Designing a nanobody against the sulfurtransferase TusD

The target is TusD from Buchnera aphidicola subsp. Acyrthosiphon pisum: MNYTILVTGPPYGTQNSSTAFLFCQSLLKTKHILHSVFFYCDGVLNANNMTTPAIDEFNLINAWQGLNKKHQVKLYVCNSAALRRGVIEDEKLFNMNVKKGNLALSFQLSGLIELAKSIKICDRIIQF

The starting binder is a nanobody: EVQLVESGGGLVQPGGSLRLSCAASGFSFRRYWMYWVRQAPGKGLEWVSEINQAGSGKKYPDSVKGRFTISRDNAKNTLYLQMNSLRPEDTAVYYCAKDGFFISPGYFDYRGQGTLVTVSS

The two are predicted to dock like this:
Amino acid sequence: MNYTILVTGPPYGTQNSSTAFLFCQSLLKTKHILHSVFFYCDGVLNANNMTTPAIDEFNLINAWQGLNKKHQVKLYVCNSAALRRGVIEDEKLFNMNVKKGNLALSFQLSGLIELAKSIKICDRIIQF
Amino acid sequence: EVQLVESGGGLVQPGGSLRLSCAASGFSFRRYWMYWVRQAPGKGLEWVSEINQAGSGKKYPDSVKGRFTISRDNAKNTLYLQMNSLRPEDTAVYYCAKDGFFISPGYFDYRGQGTLVTVSS
């Protein structure tokens, strides 16, 4: 089965994103396919590369990047939710007066239309 | 403005090889999954390959697996497709694409003008 995971909570301060990541890890040990993770609402904060956890704290942003690099999972970040929360690409800095964006590598901006496409092609959508 | 310019197509005999290139501009190339798709005469778009941002994850349909290799150079904003052991059924216009476009031809389609590959004796 093809899965898409919807993440709506921030990387720290709640358990939504860490629980979602643990579920993704468990899925990868099965014959099921983790097609994509879609970050919406406060979930877009999982893609902020300026997030600096404590040295002994689990780095959830790096963990998500690992899903992309090692397991070829697509990491989609809702564009409008990201902009409202200050998560931006390098080439879209004009309105923010920022020379370099803070969107972590391995994530890409996407719209709600891409989520709708994922619903069409995936067997399961799970929200955290 | 997103621009994608494909090149490297041409006429080749069965069993031959070609390398396609795609020059990208107008977006943060390194941040996006990139794709090759093709369209044979009178047919719809067919997914041919995809590559993640780092270039570490590559996927192919069974029809081209083992013969085609996708690669990218993020410093040059360039996507490549190495096509080996070409067959007549590989004849198509080849397009590079942005934004994970999956199967709905024409729906939110960011692709270039394409480059024609003809495999014929």

Numbering runs sequentially along each chain, without an antibody scheme. The nanobody's CDR1 loop meets the target's acidic E89 and D90 and hydrophobic L103 and L105, and reaches across to Q108 and K74. CDR2 lies against target N68, K69, K74 and S106, while CDR3 touches target K117 in a helix. Every structure here, like every gain or loss in binding, is a computational estimate rather than a measurement.

Q: Binder Y35 grazes target K74, and F102 in CDR3 rests against target K117. What happens to binding in the Y35W+F102H mutant?

A: It is predicted to go up, making this the best design so far. W35 still only grazes K74, while H102 lies against target H35. Binder D99 gains a salt bridge to target K74, F101 a contact with E114, and N52 a hydrogen bond to N68. The gain may come from these neighbours settling in, but neither mutation can be credited alone.

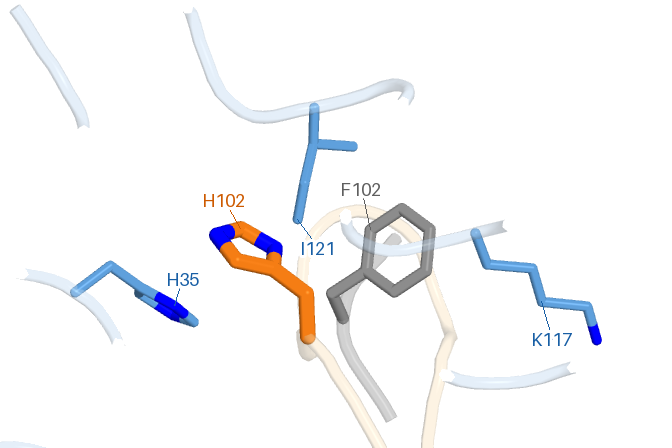
F102H is shown with the old side chain in gray, the new one in orange, and target H35, K117 and I121 in blue. Throughout, dashed lines are the polar contacts of just the one model drawn; the description keeps to bonds found in a majority of the models.

Q: Binder E50 in CDR2 forms a salt bridge with target K74. Would you expect E50R to destabilise the complex?

A: Yes, the predicted loss is large, and no reliable binding arrangement emerges. Arginine probably repels the lysine that glutamate attracts.

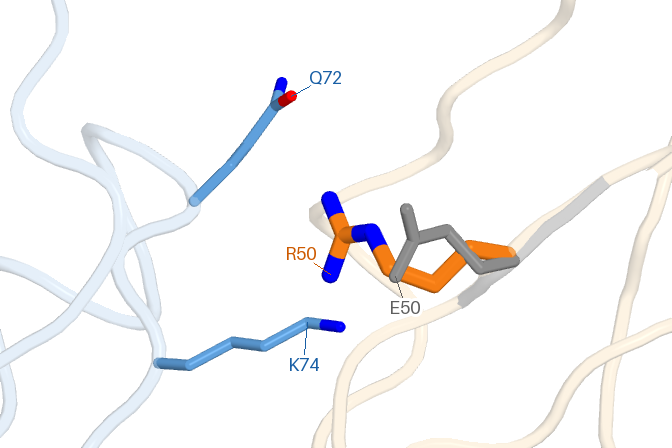
E50R is overlaid on the earlier pose, beside target Q72 and K74.

Q: Binder R30 in CDR1 pairs with target D90, touches L105 and sits near the like-charged K100. Binder K59 in CDR2 hydrogen-bonds to the backbone of target Q72. Is R30E+K59Q a help, a hindrance or neither?

A: A predicted hindrance. E30 finds a salt bridge with target K92 but puts negative charge beside D90. Q59 only brushes Q72, and binder N52 loses its new bond to N68. Either mutation could be responsible.

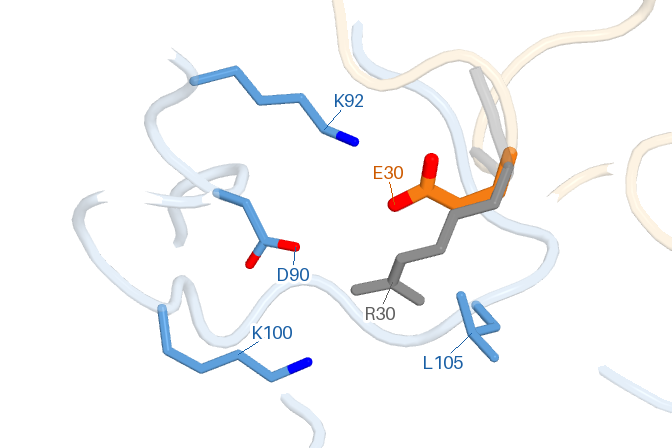
R30E is shown with target D90, K92, K100 and L105.

Q: Binder Q53 in CDR2 hydrogen-bonds to target N68 and the backbone of S106, and nestles against S106. Is the Q53Y mutant a stronger binder?

A: No, it is predicted to be far weaker, with no dependable placement on the target. A rigid ring probably cannot reproduce the fit and hydrogen bonds of glutamine's amide.

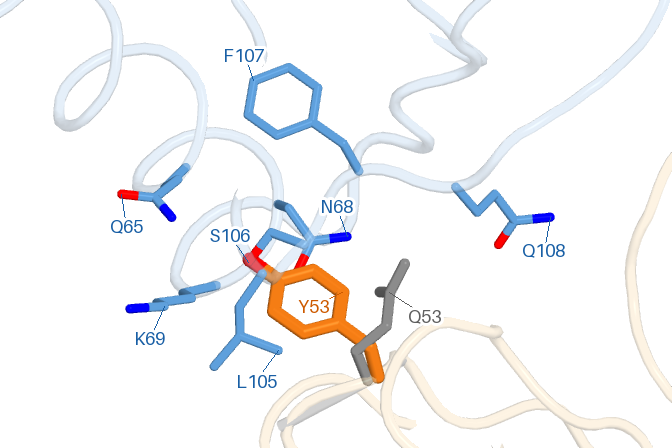
Q53Y is overlaid on the earlier pose, near target N68, S106 and Q108.

Q: Binder Q53 links target N68 and S106, whereas P105 in CDR3 has no consistent partner. What happens to binding with Q53F+P105R?

A: It likely falls sharply, and the complex is left uncertain. Phenylalanine's side chain cannot make glutamine's hydrogen bonds, though removing proline may also change the shape of CDR3.

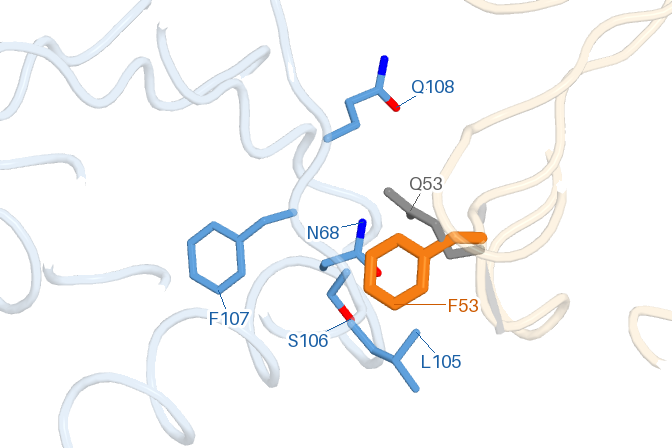
Q53F is overlaid on the earlier pose, near target N68, S106 and Q108.

Q: Binder S28 in CDR1 skims target E89, D90 and K92, while S104 in CDR3 makes no lasting contact. Would you expect S28T+S104E to destabilise the complex?

A: Yes, severely, according to the prediction, which gives no clear binding mode. The sparse original contacts do not explain so large a loss.

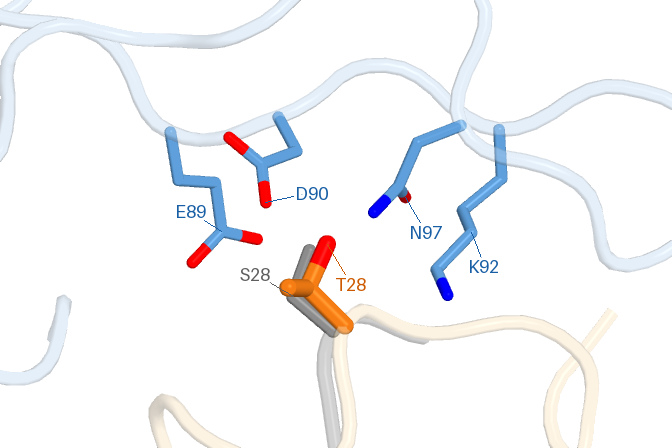
S28T is overlaid on the earlier pose, beside target E89, D90 and K92.

Q: Binder S28 borders the target's acidic patch, and F101 in CDR3 leans on target E114 and K117. What is your verdict on S28Q+F101D?

A: A major predicted hindrance, with no trustworthy pose. Aspartate removes a hydrophobic ring and may repel E114, although S28Q could contribute too.

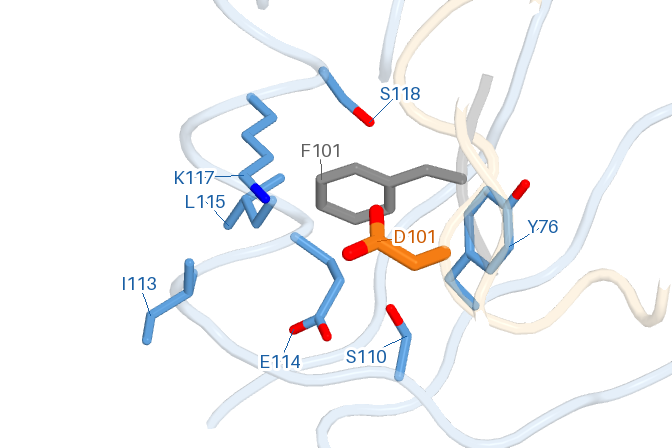
F101D is overlaid on the earlier pose, among target Y76, E114, L115 and K117.

Q: Binder S28 lies near target E89 and D90, and Y107 in CDR3 rests on target K117. Is S28R+Y107Q a stronger binder?

A: No, it is computed to be much weaker and cannot be placed reliably. Arginine might seem suited to the acids, but it is bulky and target K92 is also close. Losing the tyrosine's packing is another plausible cause.

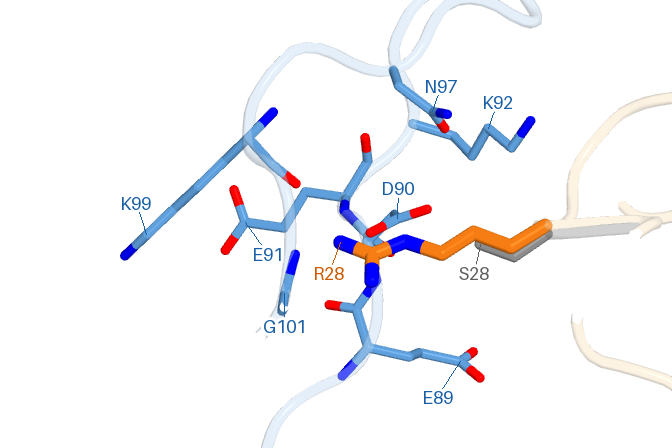
S28R is overlaid on the earlier pose, near target E89, D90, E91 and K92.

Q: Binder S28 makes only glancing contact with target E89, D90 and K92. What happens to binding with S28T alone?

A: It likely goes down. T28 brushes target E89 and E91, and binder F101 gains contact with L115, but R30 leaves L105 and N52 loses a bond to N68. The added methyl may nudge CDR1 out of position. The loss is milder than with S28T+S104E, suggesting that S104E adds harm in that pair.

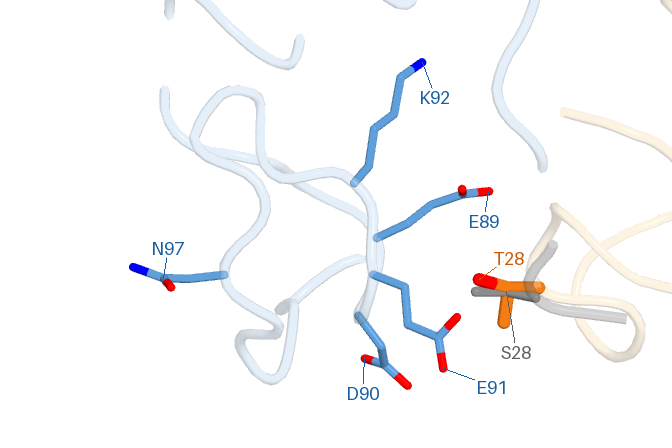
S28T is shown with target E89, D90, E91 and K92.

Q: Binder K59 donates a hydrogen bond to the backbone of target Q72. Would you expect K59L to destabilise the complex?

A: Yes, modelled stability drops greatly, and no convincing pose remains. Leucine has no side-chain donor, so lysine's long reach and polar tip probably matter here.

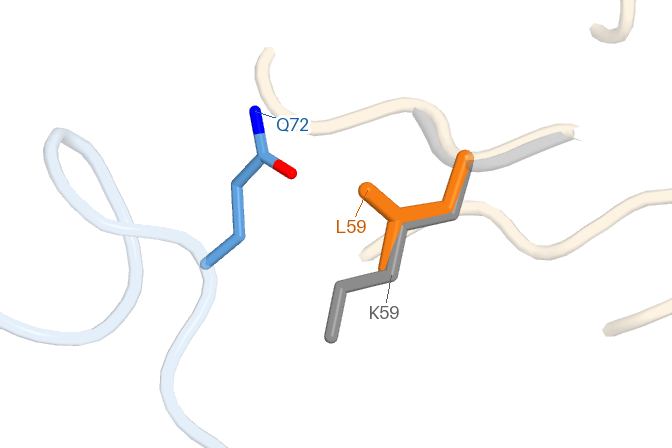
K59L is overlaid on the earlier pose, beside target Q72.

Q: Binder G57 in CDR2 lightly touches target Q72. D99 in CDR3 forms a salt bridge with target K74 and hydrogen bonds with Y76 and Q108. Does G57N+D99V help, hinder or do neither?

A: It is predicted to hinder badly, leaving the interface unresolved. Valine cannot replace the carboxylate's polar network, a likely cause, though adding a side chain at 57 may also strain CDR2.

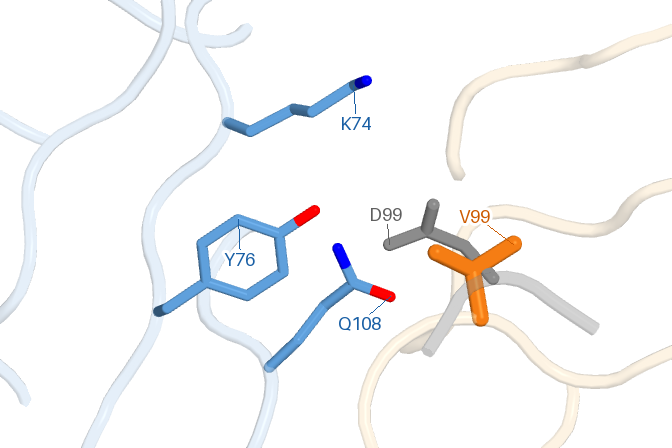
D99V is shown with target K74, Y76 and Q108.

Q: Binder Q53 bonds to target N68 and S106, and binder H102 sits against target H35. Is Q53T+H102I a stronger binder?

A: No, it is expected to be far weaker, and its placement is uncertain. Threonine may be too short to span glutamine's partners, but its effect cannot be separated from that of H102I.

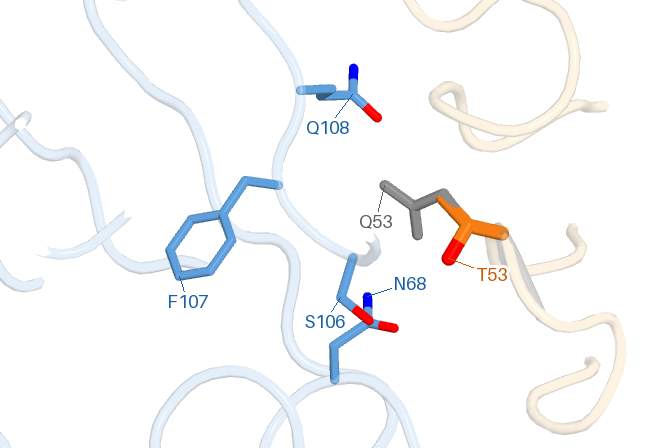
Q53T is overlaid on the earlier pose, near target N68, S106 and Q108.

Q: Binder R30 pairs with target D90 and touches L105, close to the positive K100. Binder F101 contacts target E114 and K117. What happens to binding with R30Y+F101M?

A: Predicted binding rises, and both mutations join the best design so far. Y30 hydrogen-bonds to D90 and lies against K100 and L105, plausibly relieving charge repulsion. M101 settles among target F38, Y76, S110, E114 and L115, a partly hydrophobic surface that should suit a flexible nonpolar chain. Binder S28 gains a hydrogen bond to D90, R31 packs against D90, and H102 meets K117. Binder D109 also no longer sits near the like-charged target E114. This mutant alone cannot divide the credit.

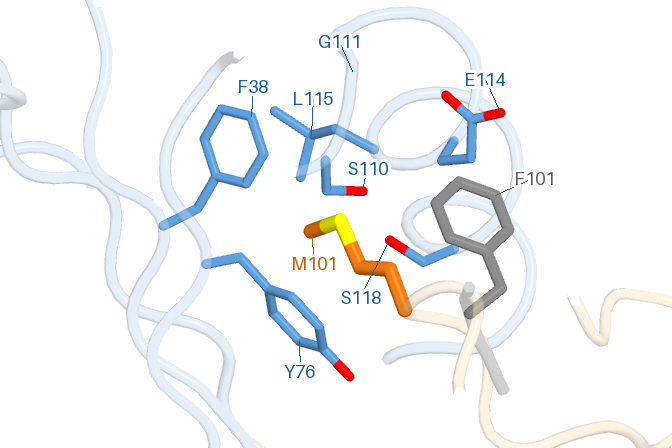
F101M is shown with target F38, Y76, S110, E114 and L115.

Q: Binder I103 in CDR3 has no regular contact with the target. Would you expect I103Q to destabilise the complex?

A: No, the complex is likely stabilised, and this becomes the best design so far. Q103 merely brushes target I121, so the contacts do not explain the gain.

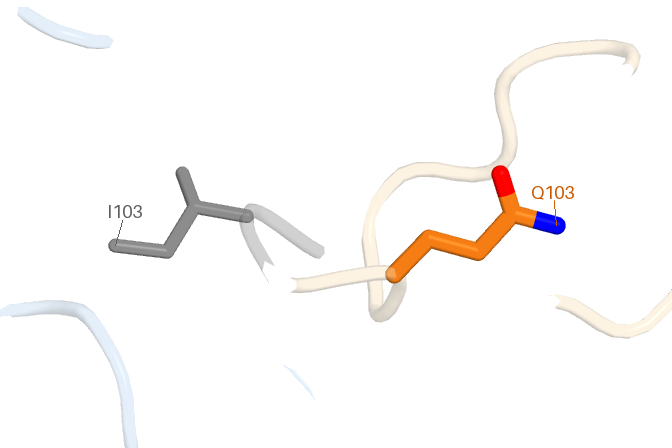
I103Q is shown with the old binder overlaid on the new pose and no target residue close enough to draw.

Q: Binder D99 still ties together target K74, Y76 and Q108. What is your verdict on D99I?

A: A large predicted hindrance. I99 is left with a hydrogen bond from its backbone to Q108, and the salt bridge and bond to Y76 are gone. With no accompanying mutation, this points to the carboxylate as an anchor.

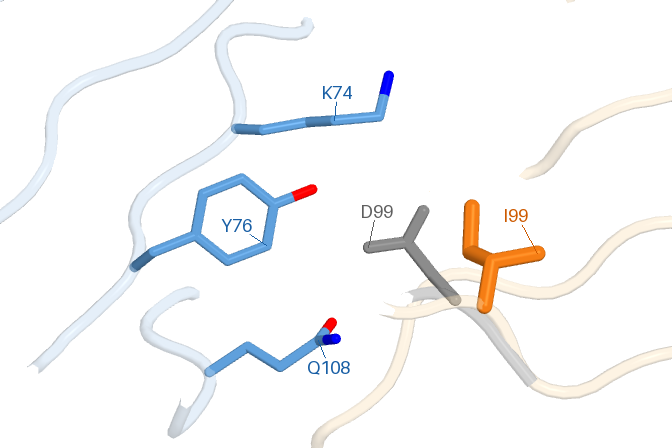
D99I is shown with target K74, Y76 and Q108.

Q: Binder M101 now fits against target F38, Y76, E114, L115 and S118. Does the reversion M101F make a stronger binder?

A: No, it is predicted to be weaker. Phenylalanine keeps those partners except E114. Binder Q53 gains a hydrogen bond to target Q108, but H102 loses its contact with K117. Methionine thus appears useful in itself, perhaps because it adapts to the surface without disturbing its neighbour.

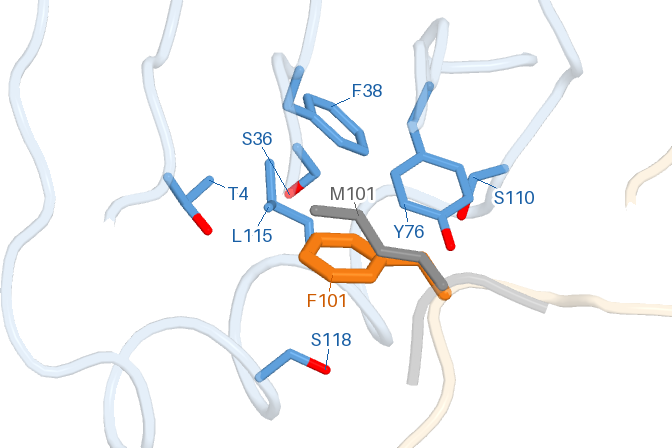
M101F is shown with target F38, Y76, L115 and S118.

Q: In CDR1, binder G26 grazes target K92. Binder R31 forms a salt bridge with target D90, bonds to the backbone of L103, and lies along E89 and L103. What happens to binding with G26R+R31L?

A: It likely drops steeply, with no well-defined complex. Leucine lacks arginine's charge and side-chain donors, while R26 may repel K92. Either could account for the loss.

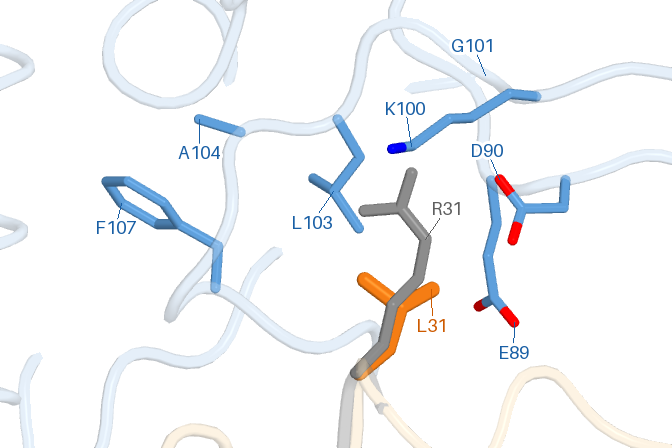
R31L is overlaid on the earlier pose, near target E89, D90 and L103.

Q: Binder Y32 in CDR1 hydrogen-bonds to target E89 and presses against E89 and Q108. S56 in CDR2 bonds to the backbone of target K69. Would you expect Y32F+S56R to destabilise the complex?

A: Yes, the computed loss is large, and no credible pose emerges. Both mutations remove a hydroxyl that probably supplies a hydrogen bond, and arginine adds bulk, so their shares are unknown.

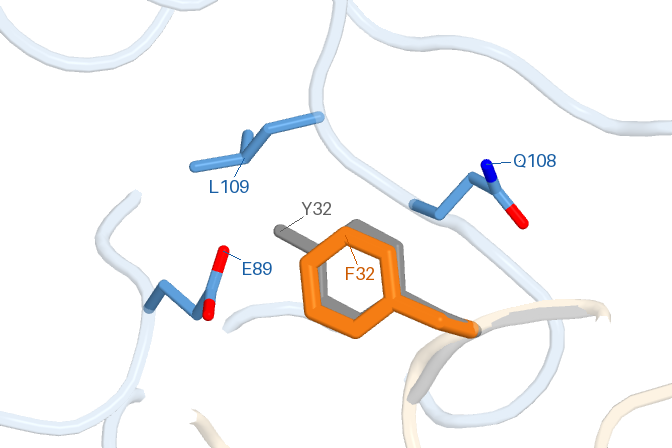
Y32F is overlaid on the earlier pose, beside target E89, Q108 and L109.

The best design overall carries R30Y+Y35W+F101M+F102H+I103Q. It is predicted to bind far better than the starting nanobody, with a confidently modelled interface.

Its sequence is: EVQLVESGGGLVQPGGSLRLSCAASGFSFYRYWMWWVRQAPGKGLEWVSEINQAGSGKKYPDSVKGRFTISRDNAKNTLYLQMNSLRPEDTAVYYCAKDGMHQSPGYFDYRGQGTLVTVSS

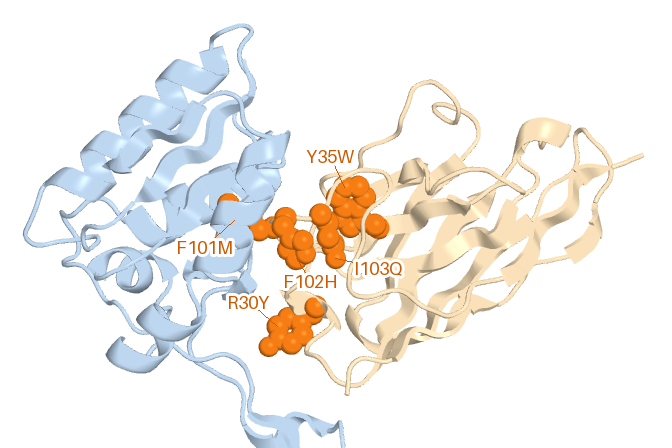
The final complex shows the target in pale blue and the binder in pale orange, with side chains that differ from the start as orange spheres.

The predictions favor a binder that matches this target's charges locally. Acidic side chains at binder 50 and 99 pair with target K74, with D99 also bonding to Y76 and Q108. Around target E89 and D90, the favored CDR1 offers a small serine at 28, tyrosines at 30 and 32, and arginine at 31, while W33 lies against target Q72 and K74. In CDR2, glutamine at 53 and lysine at 59 are preferred to the replacements tried, and N52 and S56 add hydrogen bonds to the target backbone.

In CDR3, the predictions favor flexible methionine at 101 against target F38, Y76 and L115, and glutamine over isoleucine at 103. Binder Y30, W35 and H102 are supported only as parts of paired mutations. The changes to avoid are reversing the charge at 50, putting a ring at 53, enlarging 28, and replacing the polar groups at 59 or 99 with hydrocarbon. With less certainty, the predictions also disfavor acids at 30 and 101, beside target D90 and E114.